The target was a DUF433 domain-containing protein from Chloroflexota.

Target sequence: MPDSPVDVQTIARRLSSLEEQIQELQDLLFSQISPSSPETETEHPYVTRVETILRGEPIVKGTRTPVRAVAEHWKFGDAPEEIARKLPHLQLKQIFDALSYYDDHREEIEHYITQNRVPVDD

Starting nanobody, numbered sequentially along the chain: QWQLVESGGGLVQAGGSLRLSCTASGFTSPIEAMGWYRQTAGNEREWVAFIFDDGITYYADSVKGRFTISRDNAKNTVYLQMNSLKPEDTAVYYCAALLKGSNVGLHWGQGTPVTVSS

Co-folded model of the target and the binder:
Amino acid sequence: MPDSPVDVQTIARRLSSLEEQIQELQDLLFSQISPSSPETETEHPYVTRVETILRGEPIVKGTRTPVRAVAEHWKFGDAPEEIARKLPHLQLKQIFDALSYYDDHREEIEHYITQNRVPVDD
Amino acid sequence: QWQLVESGGGLVQAGGSLRLSCTASGFTSPIEAMGWYRQTAGNEREWVAFIFDDGITYYADSVKGRFTISRDNAKNTVYLQMNSLKPEDTAVYYCAALLKGSNVGLHWGQGTPVTVSS
């Protein structure tokens, strides 16, 4: 019968196994609580919000480009295909959708334009 | 040798309707989108309406509720139904096509004039 003291090698091996199991559970937990940035879709298929991008400002889906940037080009007089040339990471469909969002949400996007304008000192 | 052939332009009284069509042929790549631009004398072309290969449509604010774009995929043809026409709709209307894989390369038709008289 094992009346002898607890086997130190067995305890050490068990401790290592438990540490590995704890690490695996911690990794699993963090994968559950550290997903890709949460995305809030809009009624416009290529416009979304991601809280960690520009504090949830409406952006073109799959990019970091806010709708206000597309709207500013449009207000400057650029046609959608000219905007696509100036913002070459955007597809024409995405630009049309951003302009459609701007048309449906003018007050919101105008607010963001004002809030993000370079200050004029005087 | 690709072609975009417009038809349906003409003279119409204010409040009237016209239906434009544009048929695409001879393109070597699939067409992702077709639509319409218009141009008045002395001004740049402005977009009017577009329809994408997934059926999504976009309209310029000035024509929303009055114009409807649709397509017949079997005929590679896009239609623009223009209702409640106004004198400011007077322009040359150009068919435009975007090929898949081309982000900025619009292909243009020759244009069809539309005149809306008061």

Every structure and effect described here was computed, not measured.

## Mutant 1: Val104Gly

Val104, in the binder's CDR3 loop, rested against target Ala84 and Arg85 and was replaced by glycine. Predicted binding under Val104Gly was impaired. The mutant had no reliable placement on the target, so lost packing or a looser loop could only be suspected. The starting design remained the baseline.

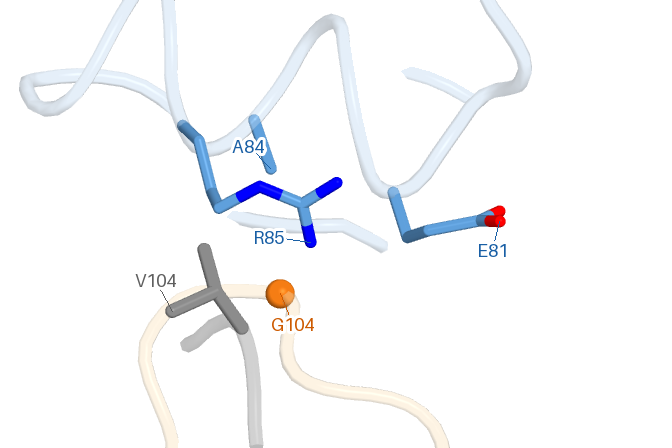
Val104Gly beside target Glu81, Ala84 and Arg85, with the old residue in gray, the new in orange and the target's in blue. Dashes in these pictures mark polar contacts in a single prediction; the text counts only contacts that most of the models share.

## Mutant 2: Gly105Asn

The neighboring CDR3 residue, Gly105, had no consistent target contact. Introducing Gly105Asn gave an improvement in predicted binding, and this mutant became the baseline. Asn105 found no steady partner either, although binder Lys64 gained a salt bridge to target Asp104. The benefit may have been indirect, arising from a change in the loop's preferred shape.

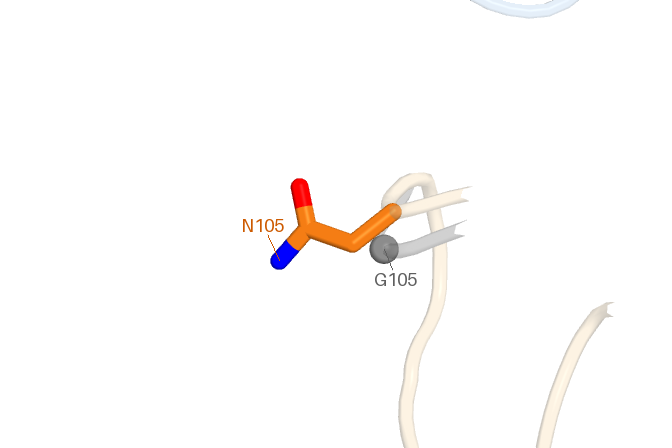
Gly105Asn, with no target residue near enough to be drawn.

## Mutant 3: Val104Gly

Val104, still lying against target Ala84 and Arg85, was again changed to glycine, now alongside Asn105. Here the mutation was predicted to favor binding, and it was carried forward. The Gly104 backbone formed a hydrogen bond to target Arg85. The same mutation thus had opposite effects depending on its neighbor, perhaps because two consecutive glycines left the loop too mobile, whereas one let it approach the target helix.

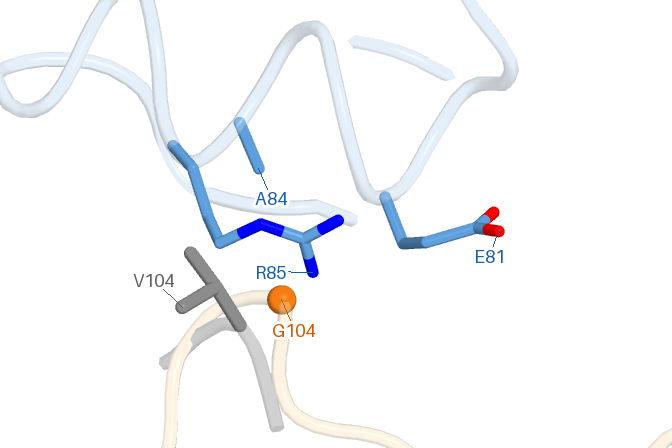
Val104Gly with target Glu81, Ala84 and Arg85.

## Mutant 4: Phe52Thr

Phe52 in CDR2, whose ring lay against target Lys93 and Phe96, was changed to threonine. Modelled binding was severely impaired, and no dependable complex emerged. A short, branched side chain probably could not replace the broad nonpolar face that had met the target's ring and lysine stem.

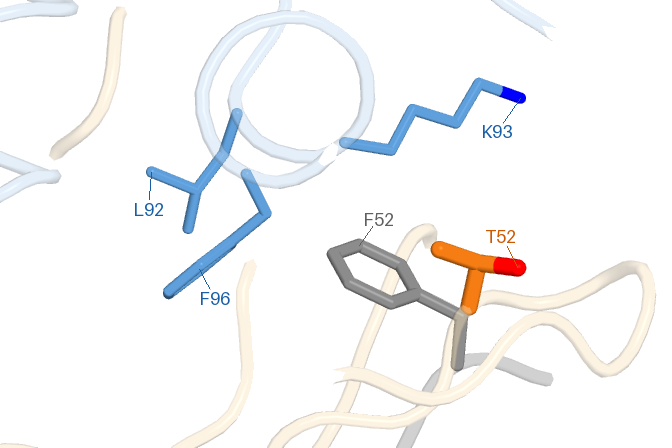
Phe52Thr with target Leu92, Lys93 and Phe96.

## Mutant 5: Pro30Ser

Pro30 in CDR1 made no lasting contact with the target. Introducing Pro30Ser produced essentially no shift in predicted binding, and the baseline kept proline. Serine also stayed out of the interface, suggesting that proline's rigidity mattered little here.

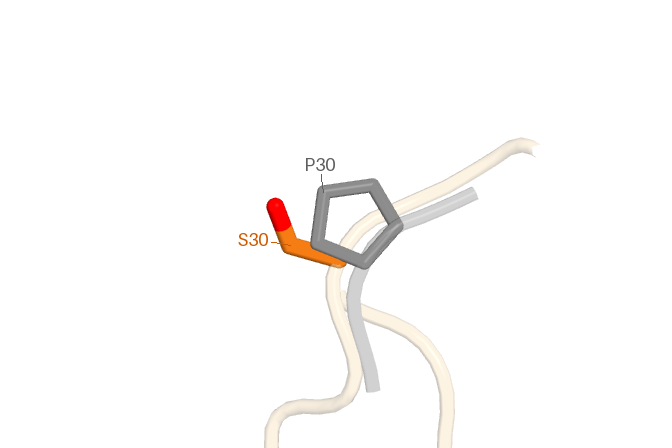
Pro30Ser, with no target residue close enough to show.

## Mutant 6: Phe50Tyr

Phe50Tyr added a hydroxyl to a CDR2 ring that contacted target Phe96. The mutation disfavored binding in the prediction and was dropped. The binder sat differently, with Tyr50 hydrogen bonding to the backbone of target Lys86 and touching Pro88. The original site may have had no room or partner for a polar group.

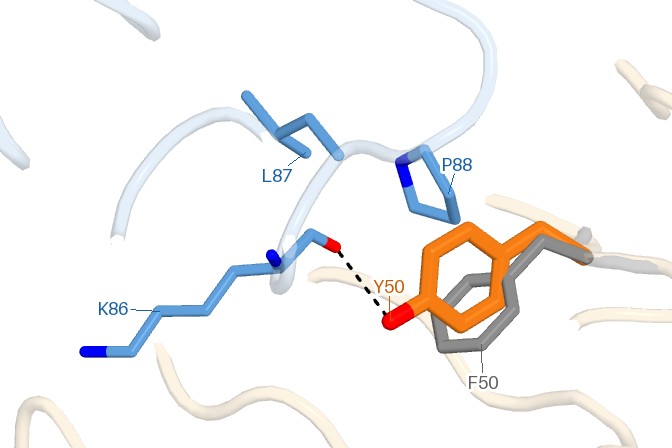
Phe50Tyr with target Lys86, Leu87 and Pro88, the old binder superimposed on the new pose.

## Mutant 7: Phe52Glu

Binder Phe52, in contact with target Lys93 and Phe96, was next replaced by glutamate. Computed binding under Phe52Glu was greatly impaired, and the binder could not be placed with confidence. Although glutamate can pair with lysine, any such attraction apparently failed to make up for the lost aromatic packing.

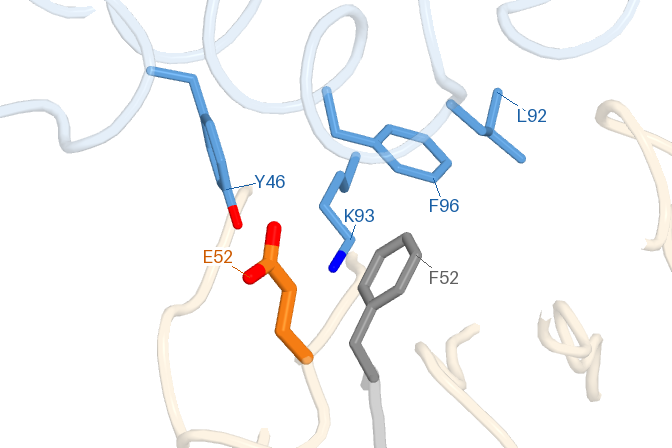
Phe52Glu with target Tyr46, Leu92, Lys93 and Phe96.

## Mutant 8: Leu98Phe

Leu98 in CDR3 made a hydrophobic contact with target Leu92. Introducing Leu98Phe brought a steep decline in predicted binding. Phe98 touched target Glu81 as well as Leu92, while binder Phe52 reached target Leu92 and binder Asp53 paired with target Lys93. However, binder Asn103 lost its hydrogen bond to the backbone of target Leu90. The bulkier ring may have displaced CDR3, at a cost the added contacts did not repay.

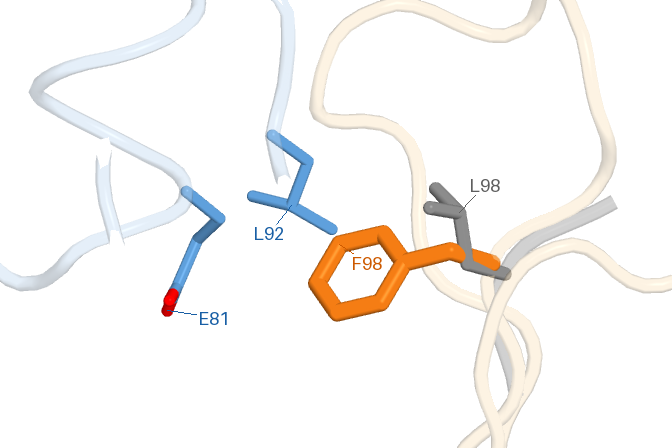
Leu98Phe with target Glu81 and Leu92.

## Mutant 9: Tyr58Phe

Tyr58 in CDR2 lay across target Phe96, Asp97 and Ser100 and hydrogen bonded to Asp97. Tyr58Phe had a neutral influence on predicted binding, so tyrosine stayed. The new ring contacted target Lys93, Phe96 and Asp97, and binder Phe52 gained contact with target Leu92. The hydroxyl seemed dispensable while the ring remained.

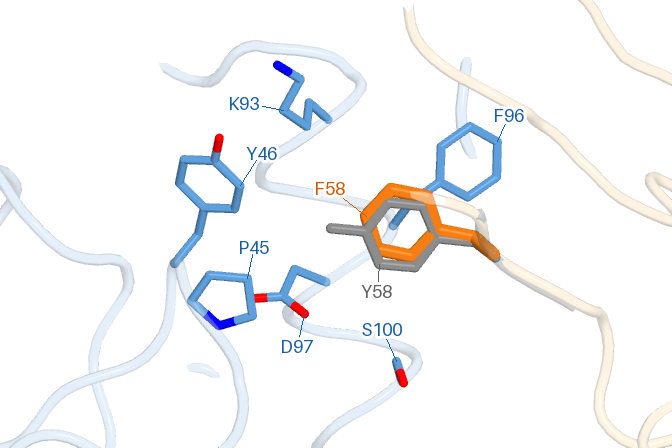
Tyr58Phe with target Pro45, Tyr46, Lys93, Phe96, Asp97 and Ser100.

## Mutant 10: Tyr58Trp

The same tyrosine, spanning target Phe96, Asp97 and Ser100, was changed to tryptophan. Predicted binding was strongly impaired. No trustworthy arrangement of the two proteins was obtained, but the fused rings were plausibly too large for a site that accommodated tyrosine and phenylalanine.

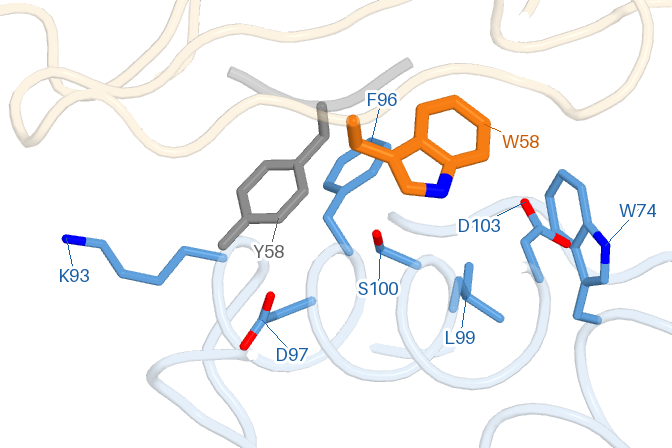
Tyr58Trp with nearby target residues, including Trp74, Phe96, Asp97 and Ser100.

## Mutant 11: Asn103Asp

In the baseline, Asn103 of CDR3 hydrogen bonded to the backbone of target Leu90 and Leu92. Introducing Asn103Asp led to a decline in modelled binding. Asp103 held no stable contact, and the bond from binder Gly104 to target Arg85 also disappeared. Aspartate matches asparagine in size but lacks its amide hydrogens, so the target backbone probably required a hydrogen bond donor.

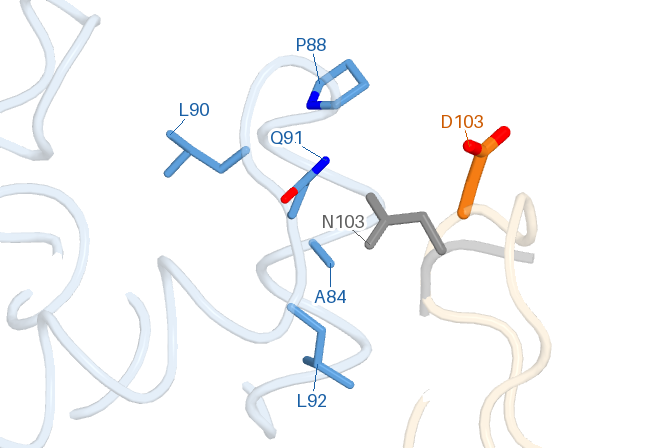
Asn103Asp with target Ala84, Pro88, Leu90, Gln91 and Leu92.

## Mutant 12: Phe52Tyr

Phe52Tyr kept the binder ring that met target Lys93 and Phe96 and added a hydroxyl. The mutation was predicted to disfavor binding heavily, and the binder's position became uncertain. Together with the threonine and glutamate results, this suggested a snug site that needed a ring with a nonpolar tip.

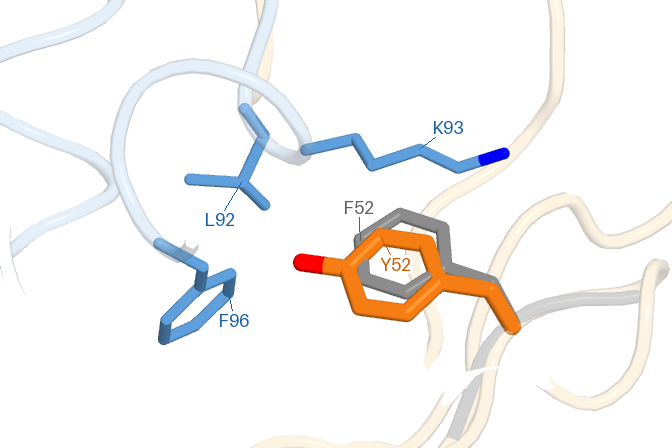
Phe52Tyr overlaid on the earlier design's pose, with target Leu92, Lys93 and Phe96.

## Mutant 13: Asn105Asp

Binder Asn105, which by now grazed target Arg85, was changed to aspartate. Predicted binding was preserved, and the baseline was unchanged. Asp105 likewise only brushed the arginine. The two residues have similar backbone preferences, which fitted a role in shaping the loop.

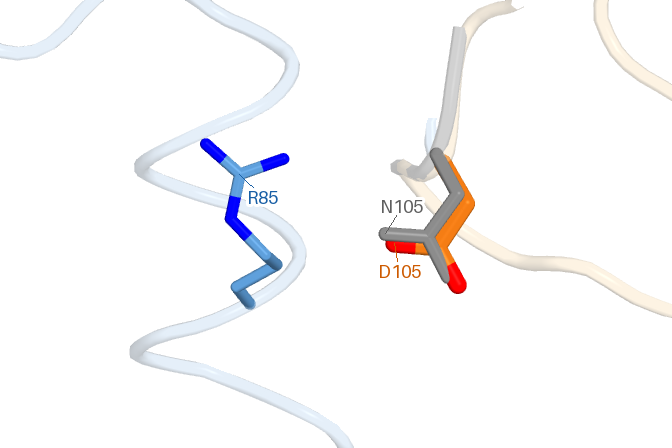
Asn105Asp with target Arg85.

## Mutant 14: Gly104Arg

Binder Gly104 engaged target Arg85 through its own backbone. Introducing Gly104Arg caused a decline in computed binding. Arg104 lay against target Ala84 and Arg85 and hydrogen bonded to the Ala84 backbone, but the bond to Arg85 was gone. That loss, or the closeness of two positive charges, may have outweighed the added packing.

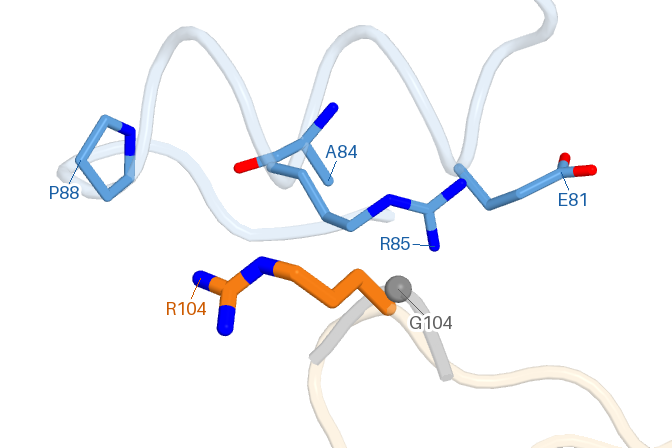
Gly104Arg with target Glu81, Ala84, Arg85 and Pro88.

## Mutant 15: Ala33Gly

Ala33Gly removed a methyl group from a CDR1 position with no regular target contact. The mutation favored predicted binding and joined the baseline. Gly33 did not engage the target either, and the only addition was a close approach between two acids, binder Glu44 and target Glu82. The contacts therefore did not explain the gain.

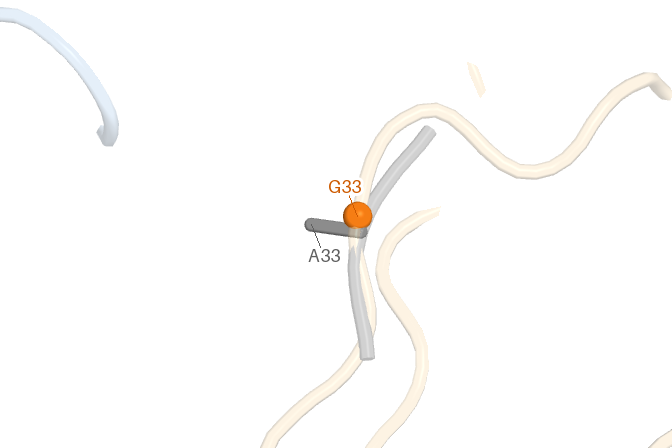
Ala33Gly, with no target residue within drawing range.

## Mutant 16: Tyr58His

Histidine replaced binder Tyr58, which covered target Phe96, Asp97 and Ser100. Modelled binding under Tyr58His was sharply impaired. His58 still touched Phe96 and Asp97, but its hydrogen bond went to Ser100. Target Lys93 also exchanged its salt bridge with binder Asp54 for one with binder Glu32. The smaller, more polar ring probably packed less well than tyrosine or phenylalanine.

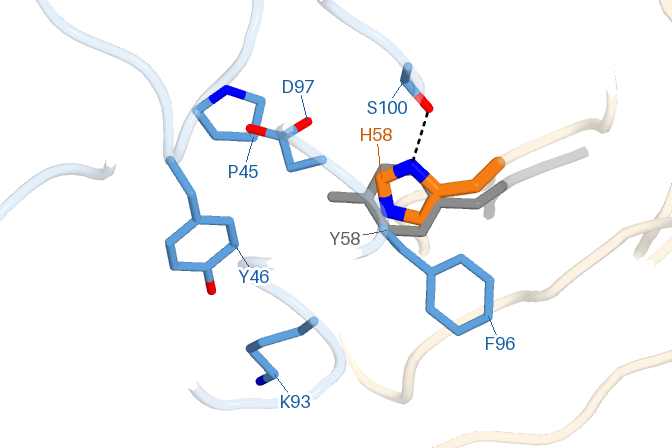
Tyr58His with target Pro45, Tyr46, Lys93, Phe96, Asp97 and Ser100.

## Mutant 17: Gly104Glu

Binder Gly104, with its backbone hydrogen bond to target Arg85, was changed to glutamate. This gave no appreciable shift in predicted binding, and glycine was retained. Glu104 kept the bond and added packing against target Ala84 and Arg85. With Asn105 present, both residues that made this bond, glycine and glutamate, fared better than valine and arginine, suggesting that it mattered more than side chain size.

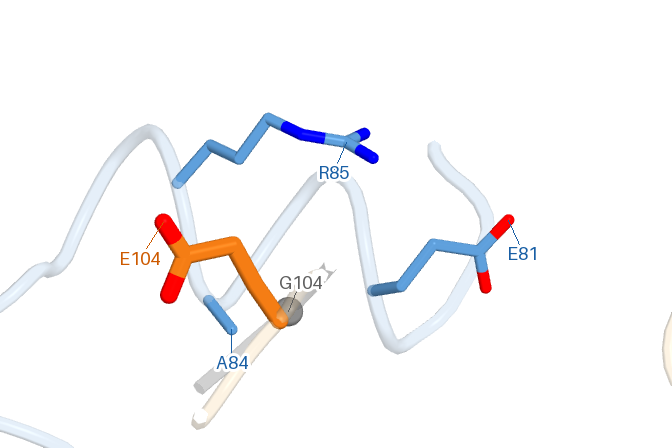
Gly104Glu with target Glu81, Ala84 and Arg85.

## The resulting design and the target's preferences

The best design combined Ala33Gly, Val104Gly and Gly105Asn. It had a confidently modelled interface and was predicted to bind far better than the start.

Final sequence: QWQLVESGGGLVQAGGSLRLSCTASGFTSPIEGMGWYRQTAGNEREWVAFIFDDGITYYADSVKGRFTISRDNAKNTVYLQMNSLKPEDTAVYYCAALLKGSNGNLHWGQGTPVTVSS

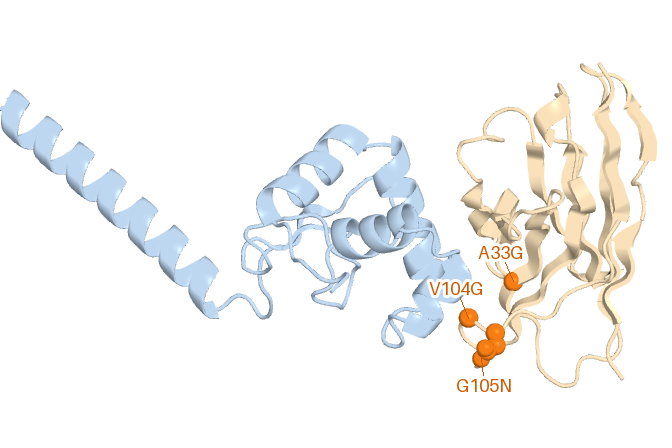
The whole final complex, with the target in pale blue, the binder in pale orange and the mutated positions as orange spheres.

The predictions favored an aromatic cluster around target Phe96, formed by binder Trp47, Phe50, Phe52 and Tyr58. Phenylalanine was preferred at 50 and especially at 52, and either tyrosine or phenylalanine served at 58. In CDR3 they favored leucine at 98 against target Leu92, an amide at 103 to bond with the target backbone, and glycine or glutamate at 104 to reach target Arg85 through the main chain. Glycine at 33 and asparagine or aspartate at 105 were favored despite little or no direct contact.

Polar contacts completed the modelled interface, although no mutation tested them: binder Tyr37 with target Glu81, binder Asp54 with target Lys93, binder Asp61 with target Arg106, and binder Lys64 with target Asp103 and Asp104.

On the binder, the predictions argued against adding a hydroxyl at 50 or 52, removing the ring at 52, and using tryptophan or histidine at 58. They also disfavored phenylalanine at 98, aspartate at 103, arginine at 104, and glycines at both 104 and 105.